# Side-chain swaps in a minibinder against a Mucilaginibacter lipocalin-like protein

The target was a lipocalin-like domain-containing protein from Mucilaginibacter, possibly a single domain of it.

Target sequence: MKKFPLYTILTVIIFFISCKKDSNSVNKASIIGKWYWVEQTYTSYTNNVLTSTQDYTTTLDPTSYFEFDANGVFIEKPQDSMNVLDSGQYHIAGDSLYLKRNIDTRTTSYDIKKLTSTSLVIYSFSNEPPYSGSLEYTMKR

Starting binder: SDLEEQKALLEELFEERFGKPEDLGEDPYYRDVLRFVERAVKEGEPFSEDEIRSLLAVISSSAD

All structures and effects on binding described here are computed predictions, and none was measured.

## Helices 2 and 3 against the target's strands

The first mutant swapped F to V at position 36 and S to G at position 61. The prediction was that these sharply weakened binding. Binder F36, in helix 2, had rested against target Q40, Y56 and L135, while loop residue S61 had made a backbone hydrogen bond to target S109. Valine offers less nonpolar surface and glycine loosens a backbone, but the mutant could not be placed reliably, so the cause remained uncertain.

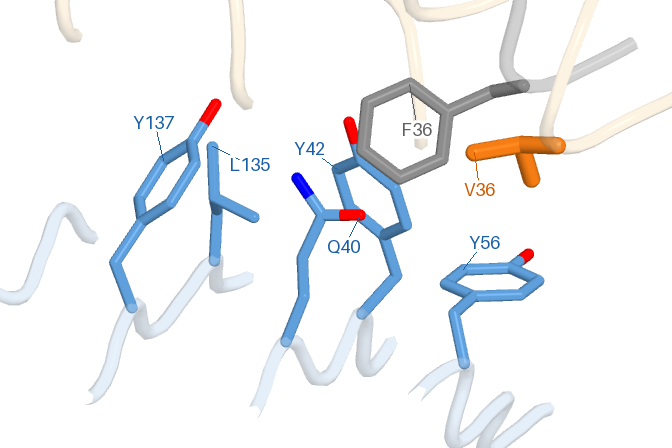
F to V at position 36 near target Q40, Y56 and L135, with the old side chain gray, the new one orange and target residues blue. Dashes in these pictures mark polar contacts in a single prediction; the text follows the consensus of the predictions, so the two can differ.

Owing to swaps of E to N at position 51, L to V at position 55 and S to A at position 61, the modelled complex weakened greatly. In helix 3, N51 bonded to target T51 in place of Y42 and S52, and the shorter V55 no longer reached target L135. A61 touched target S126 but lost the bond to S109. The binder's D32 also lost its salt bridge to target R101.

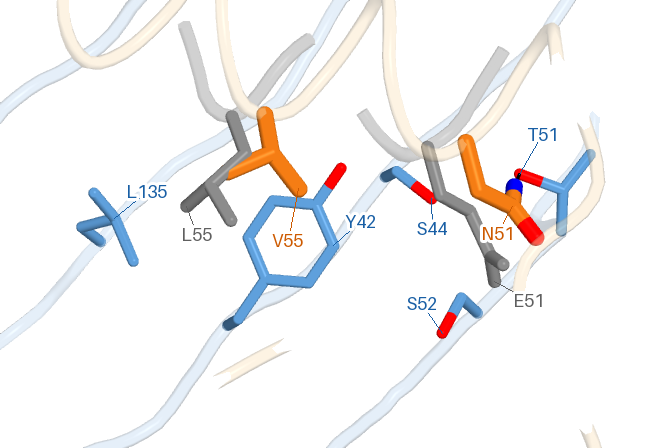
E to N at position 51 and L to V at position 55, with target Y42, T51, S52 and L135.

Relative to the working design, still the starting sequence, R to T at position 39 with E to F at position 43 weakened the predicted association. Both new helix 2 residues touched target T59, but T39 gave up a salt bridge to target D80, and F43 could not hydrogen-bond to T59. The added packing apparently did not repay the polar losses.

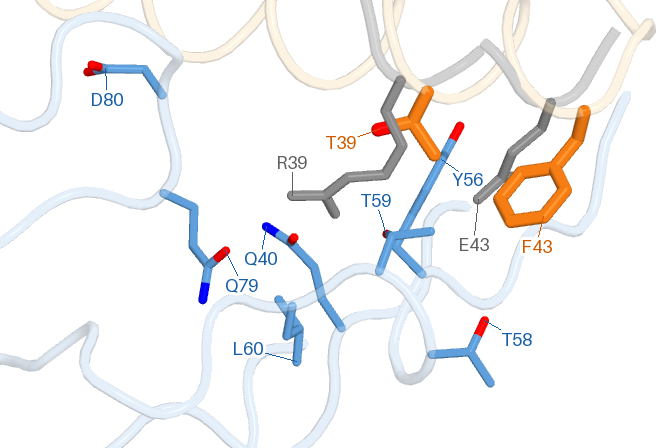
R to T at position 39 and E to F at position 43, with target Y56, T59 and D80.

The next mutant combined E to Q at position 43, S to F at position 54 and S to N at position 62, and was expected to bind far more weakly. Q43 kept the bond to target T59, and N62, like the serine, only grazed the target. In helix 3, F54 traded hydrogen bonds to target Y42 and S132 for packing on Y42, S44 and Y131. A bulky ring in this polar site was the likeliest problem.

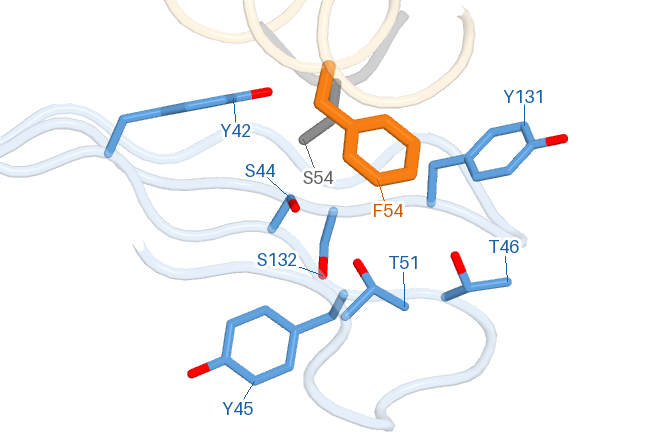
S to F at position 54, with target Y42, S44, Y131 and S132.

With R to K at position 35 and L to Q at position 55, the computed complex became much weaker. Binder R35 had contacted target P78 and the Q79 backbone, and L55 had lain against target Y42 and L135. A polar amide may suit that nonpolar patch poorly, although no dependable binding arrangement emerged to show this.

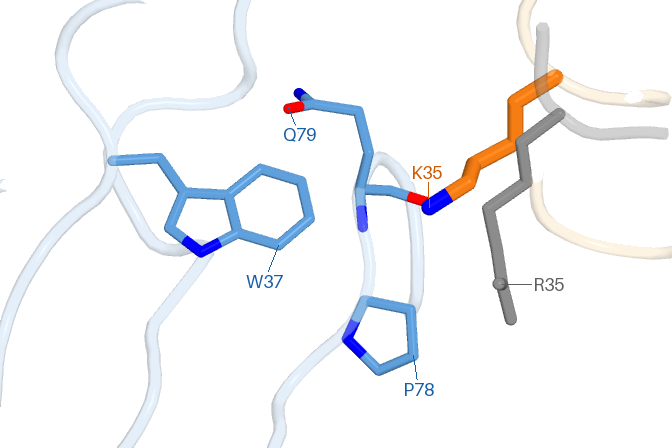
R to K at position 35, with target P78 and Q79.

## Contacts near target R106 and S126

Against the working design, Y to R at position 29, A to S at position 40 and A to V at position 57 together strengthened the predicted association, and all were carried forward. V57, in helix 3, packed against target S126, N127 and E128, which alanine had scarcely reached. In helix 2, R29 stayed against target R106 but lost the tyrosine's bond to T108, while S40 brushed target Q54 and Y56. The fuller packing at position 57 was a plausible, though unisolated, source of the gain.

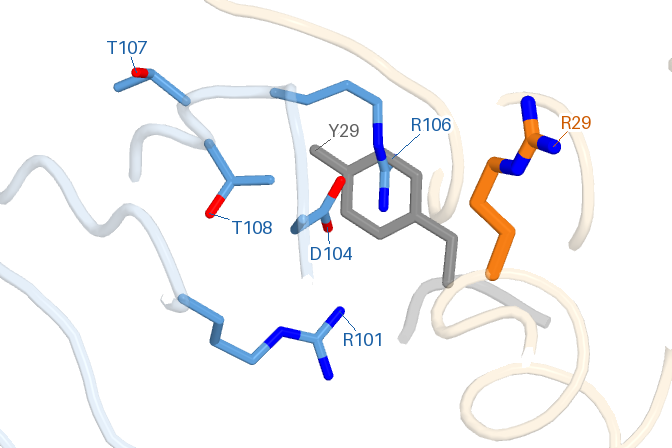
Y to R at position 29, with target R101, D104, R106 and T108.

Swapping R to N at position 53, L to Q at position 55 and D to Q at position 64 was predicted to weaken binding severely. N53 added a hydrogen bond to target Y131, Q55 remained against target Y42, and the terminal Q64 left target T107 for Y98. Nearby, binder V58 lost target S126 and S134. Every mutant replacing L55 had fared badly, suggesting that leucine mattered, though it was never swapped alone.

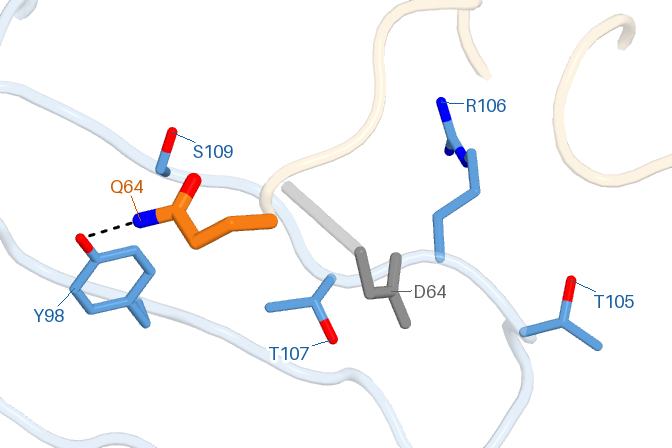
D to Q at position 64, with target Y98 and T107.

Following swaps of R to K at position 31, R to K at position 53 and V to Y at position 58, the modelled complex weakened markedly. K31 lost a salt bridge to target D86, and K53 stayed on target Y131. Y58 kept the valine's contacts with target S126, G133, S134 and L135 and added Y42 and S124. However, binder F36, E51 and S54 all lost contacts, as though the large ring had displaced the helices.

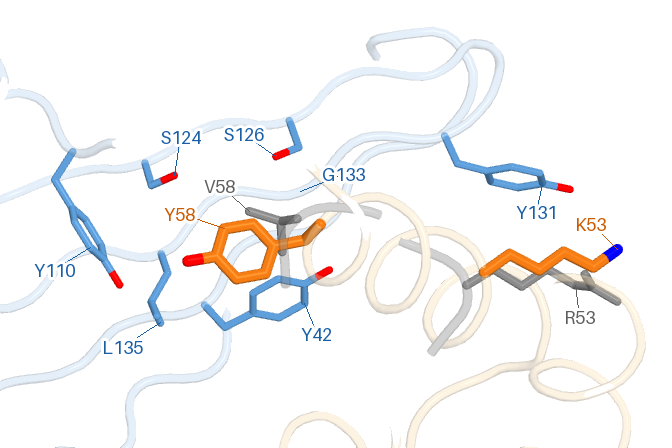
V to Y at position 58 and R to K at position 53, with target Y42, S126, Y131 and L135.

## Helix 2 and the target's loops

Compared with the working design, R to K at position 31 with R to L at position 39 strengthened the computed association, and both swaps were kept. R39 had hydrogen-bonded to target Q40 and touched Y56 and Q79. L39 instead settled against target Y56, T59 and L60, a surface suited to a nonpolar side chain. K31 again lost the bridge to target D86, so that loss was tolerable and pointed further to Y58 in the preceding mutant.

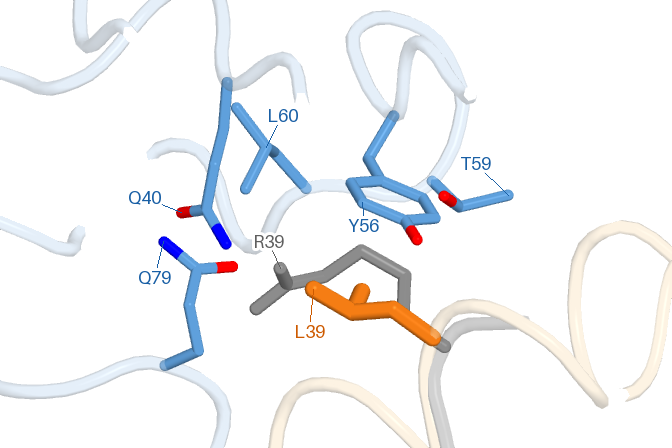
R to L at position 39, with target Y56, T59 and L60.

A mutant with R to S at position 29, D to Q at position 50 and A to L at position 63 was expected to bind far less well. Previously, binder R29 had touched target R106, D50 had hydrogen-bonded to target Y131, and A63 had sat against target Y98 and T107. The mutant's position on the target was too uncertain to tell which change mattered.

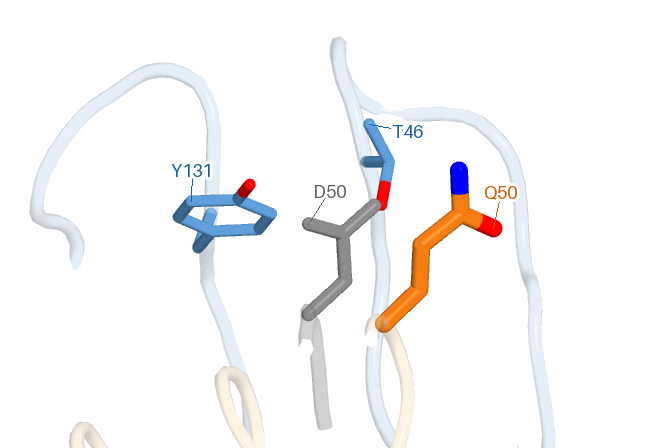
D to Q at position 50, with target T46 and Y131.

As a result of F to E at position 18, E to Q at position 43 and S to N at position 62, the predicted complex strengthened, and this mutant became the working design. Position 18, in helix 1, had made no lasting contact, but glutamate formed a salt bridge with target R106. Q43, whose amide both donates and accepts hydrogen bonds, bonded to target Q54, T59 and the D55 backbone. N62 added a bond to the target's T107 backbone, and binder R29 gained a salt bridge to target D104 and a bond to the R106 backbone. Q43 and N62 had also accompanied F54 earlier, which strengthened the suspicion against that ring.

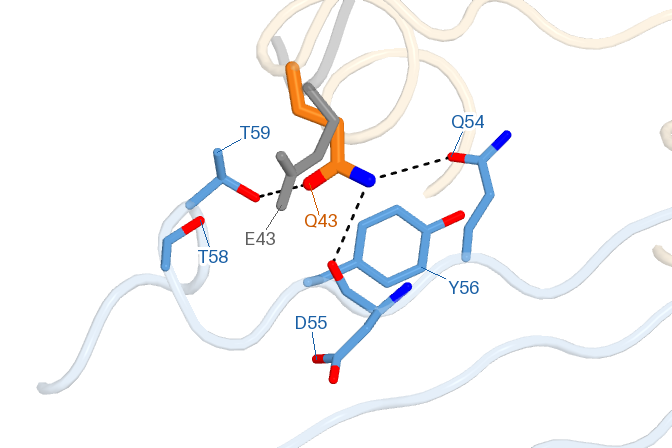
E to Q at position 43, with target Q54, D55, Y56 and T59.

Relative to this working design, R to K at position 29, E to S at position 51 and V to I at position 57 weakened the predicted association. Lacking arginine's broad guanidinium group, K29 lost the links to target D104, R106 and T108 while remaining near the positive charge of R106. S51 exchanged target S52 for S44, and I57 exchanged target N127 for Y131.

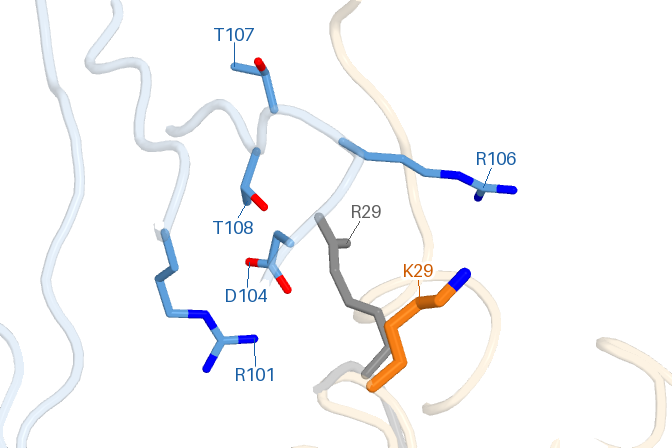
R to K at position 29, with target D104, R106 and T108.

## Contacts around target Y42 and Y56

Swaps of Q to L at position 43, F to M at position 47 and E to W at position 51 were modelled as weakening binding. L43 packed on target Y56 and T59 without the glutamine's hydrogen bonds. M47, in the loop before helix 3, kept target Y42 but lost Q54. W51 covered target S52 and Q54 but no longer bonded to S52. Nonpolar contact again seemed a poor substitute for hydrogen bonding at position 43.

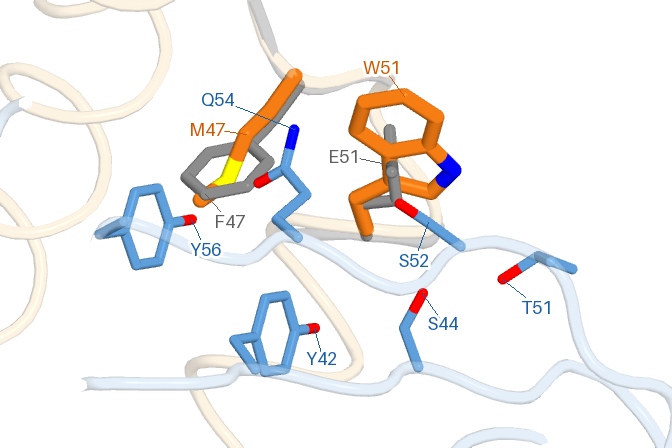
E to W at position 51 and F to M at position 47, with target Y42, S52 and Q54.

Owing to E to K at position 18, R to Y at position 35 and F to M at position 36, the computed complex weakened substantially. The charge reversal at position 18 removed the salt bridge to target R106. Y35 moved from target P78 to Q79 and D80, and M36 lost the phenylalanine's contact with target L135. Any of these could have contributed.

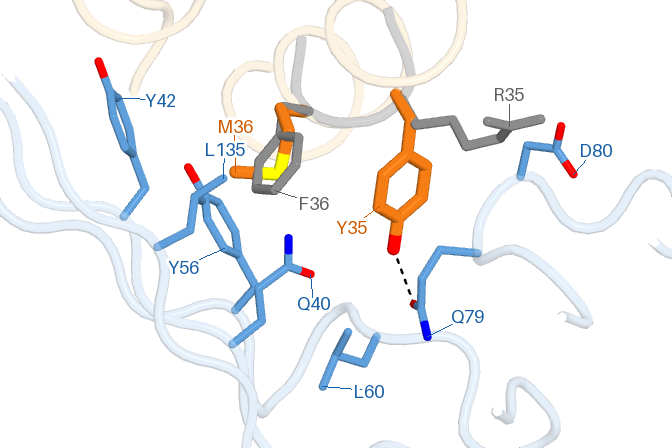
F to M at position 36 and R to Y at position 35, with target Y56, Q79, D80 and L135.

Set against the working design, V to L at position 57 with V to H at position 58 greatly weakened the predicted association. L57 left target S126 and N127 and touched Y131. H58 reached more of the target's strands and hydrogen-bonded to S126, yet binder F36 and F47 both lost target Y42. As with tyrosine, a ring at position 58 appeared to disturb packing elsewhere.

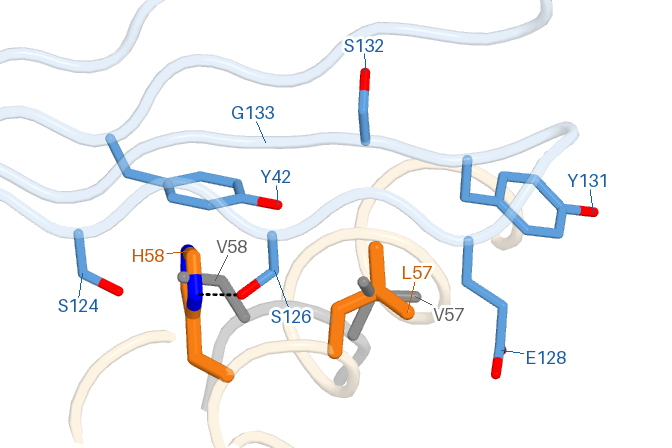
V to H at position 58 and V to L at position 57, with target Y42, S126, E128 and Y131.

Swapping K to R at position 42, F to Y at position 47 and D to N at position 64 was expected to weaken binding. R42 added a salt bridge to target D80 and Y47 a hydrogen bond to target Y56. However, N64 lost its bond to target T107, and binder R29 lost its links to target D104 and the R106 backbone. Those losses may have outweighed the gains.

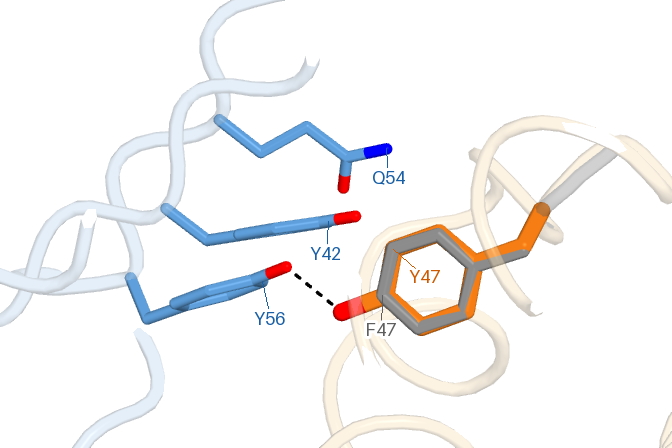
F to Y at position 47, with target Y42, Q54 and Y56.

## The interface as a whole

The best design was predicted to bind far better than the start, with a confidently modelled interface. It carried E18, R29, K31, L39, S40, Q43, V57 and N62.

Final binder: SDLEEQKALLEELFEEREGKPEDLGEDPRYKDVLRFVELSVKQGEPFSEDEIRSLLVVISSNAD

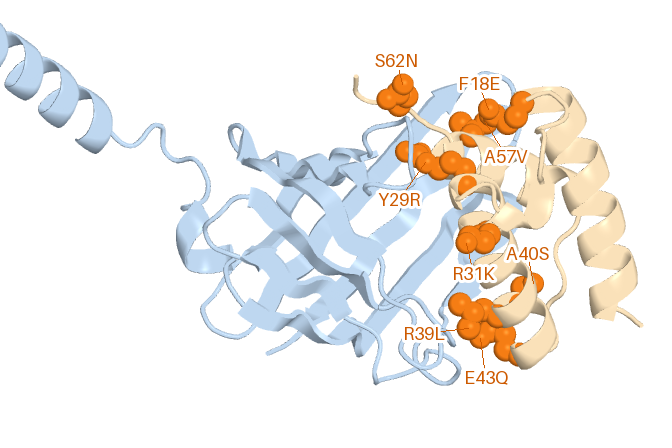
The final complex, with the target pale blue, the binder pale orange and side chains differing from the start as orange spheres.

Because swaps were always combined, the preferences at single positions were inferences. The predictions favored a nonpolar center, with binder F36, F47, L55 and I59 covering target Y42, Y56 and L135, L39 beside target Y56 and T59, and compact valines at positions 57 and 58 near target S126. Around it they favored hydrogen bonding from binder Q43, D50, E51 and a small S54, with N62 and D64 holding target T107. Among charges, they favored binder E18 and D32 facing target R106 and R101, and binder R17 and R29 facing target E128 and D104.

They argued against rings at binder positions 54 and 58, shorter or polar replacements for L55, loss of the F36 ring, nonpolar residues at position 43 and lysine at position 18. New contacts tended not to help when established ones were lost elsewhere.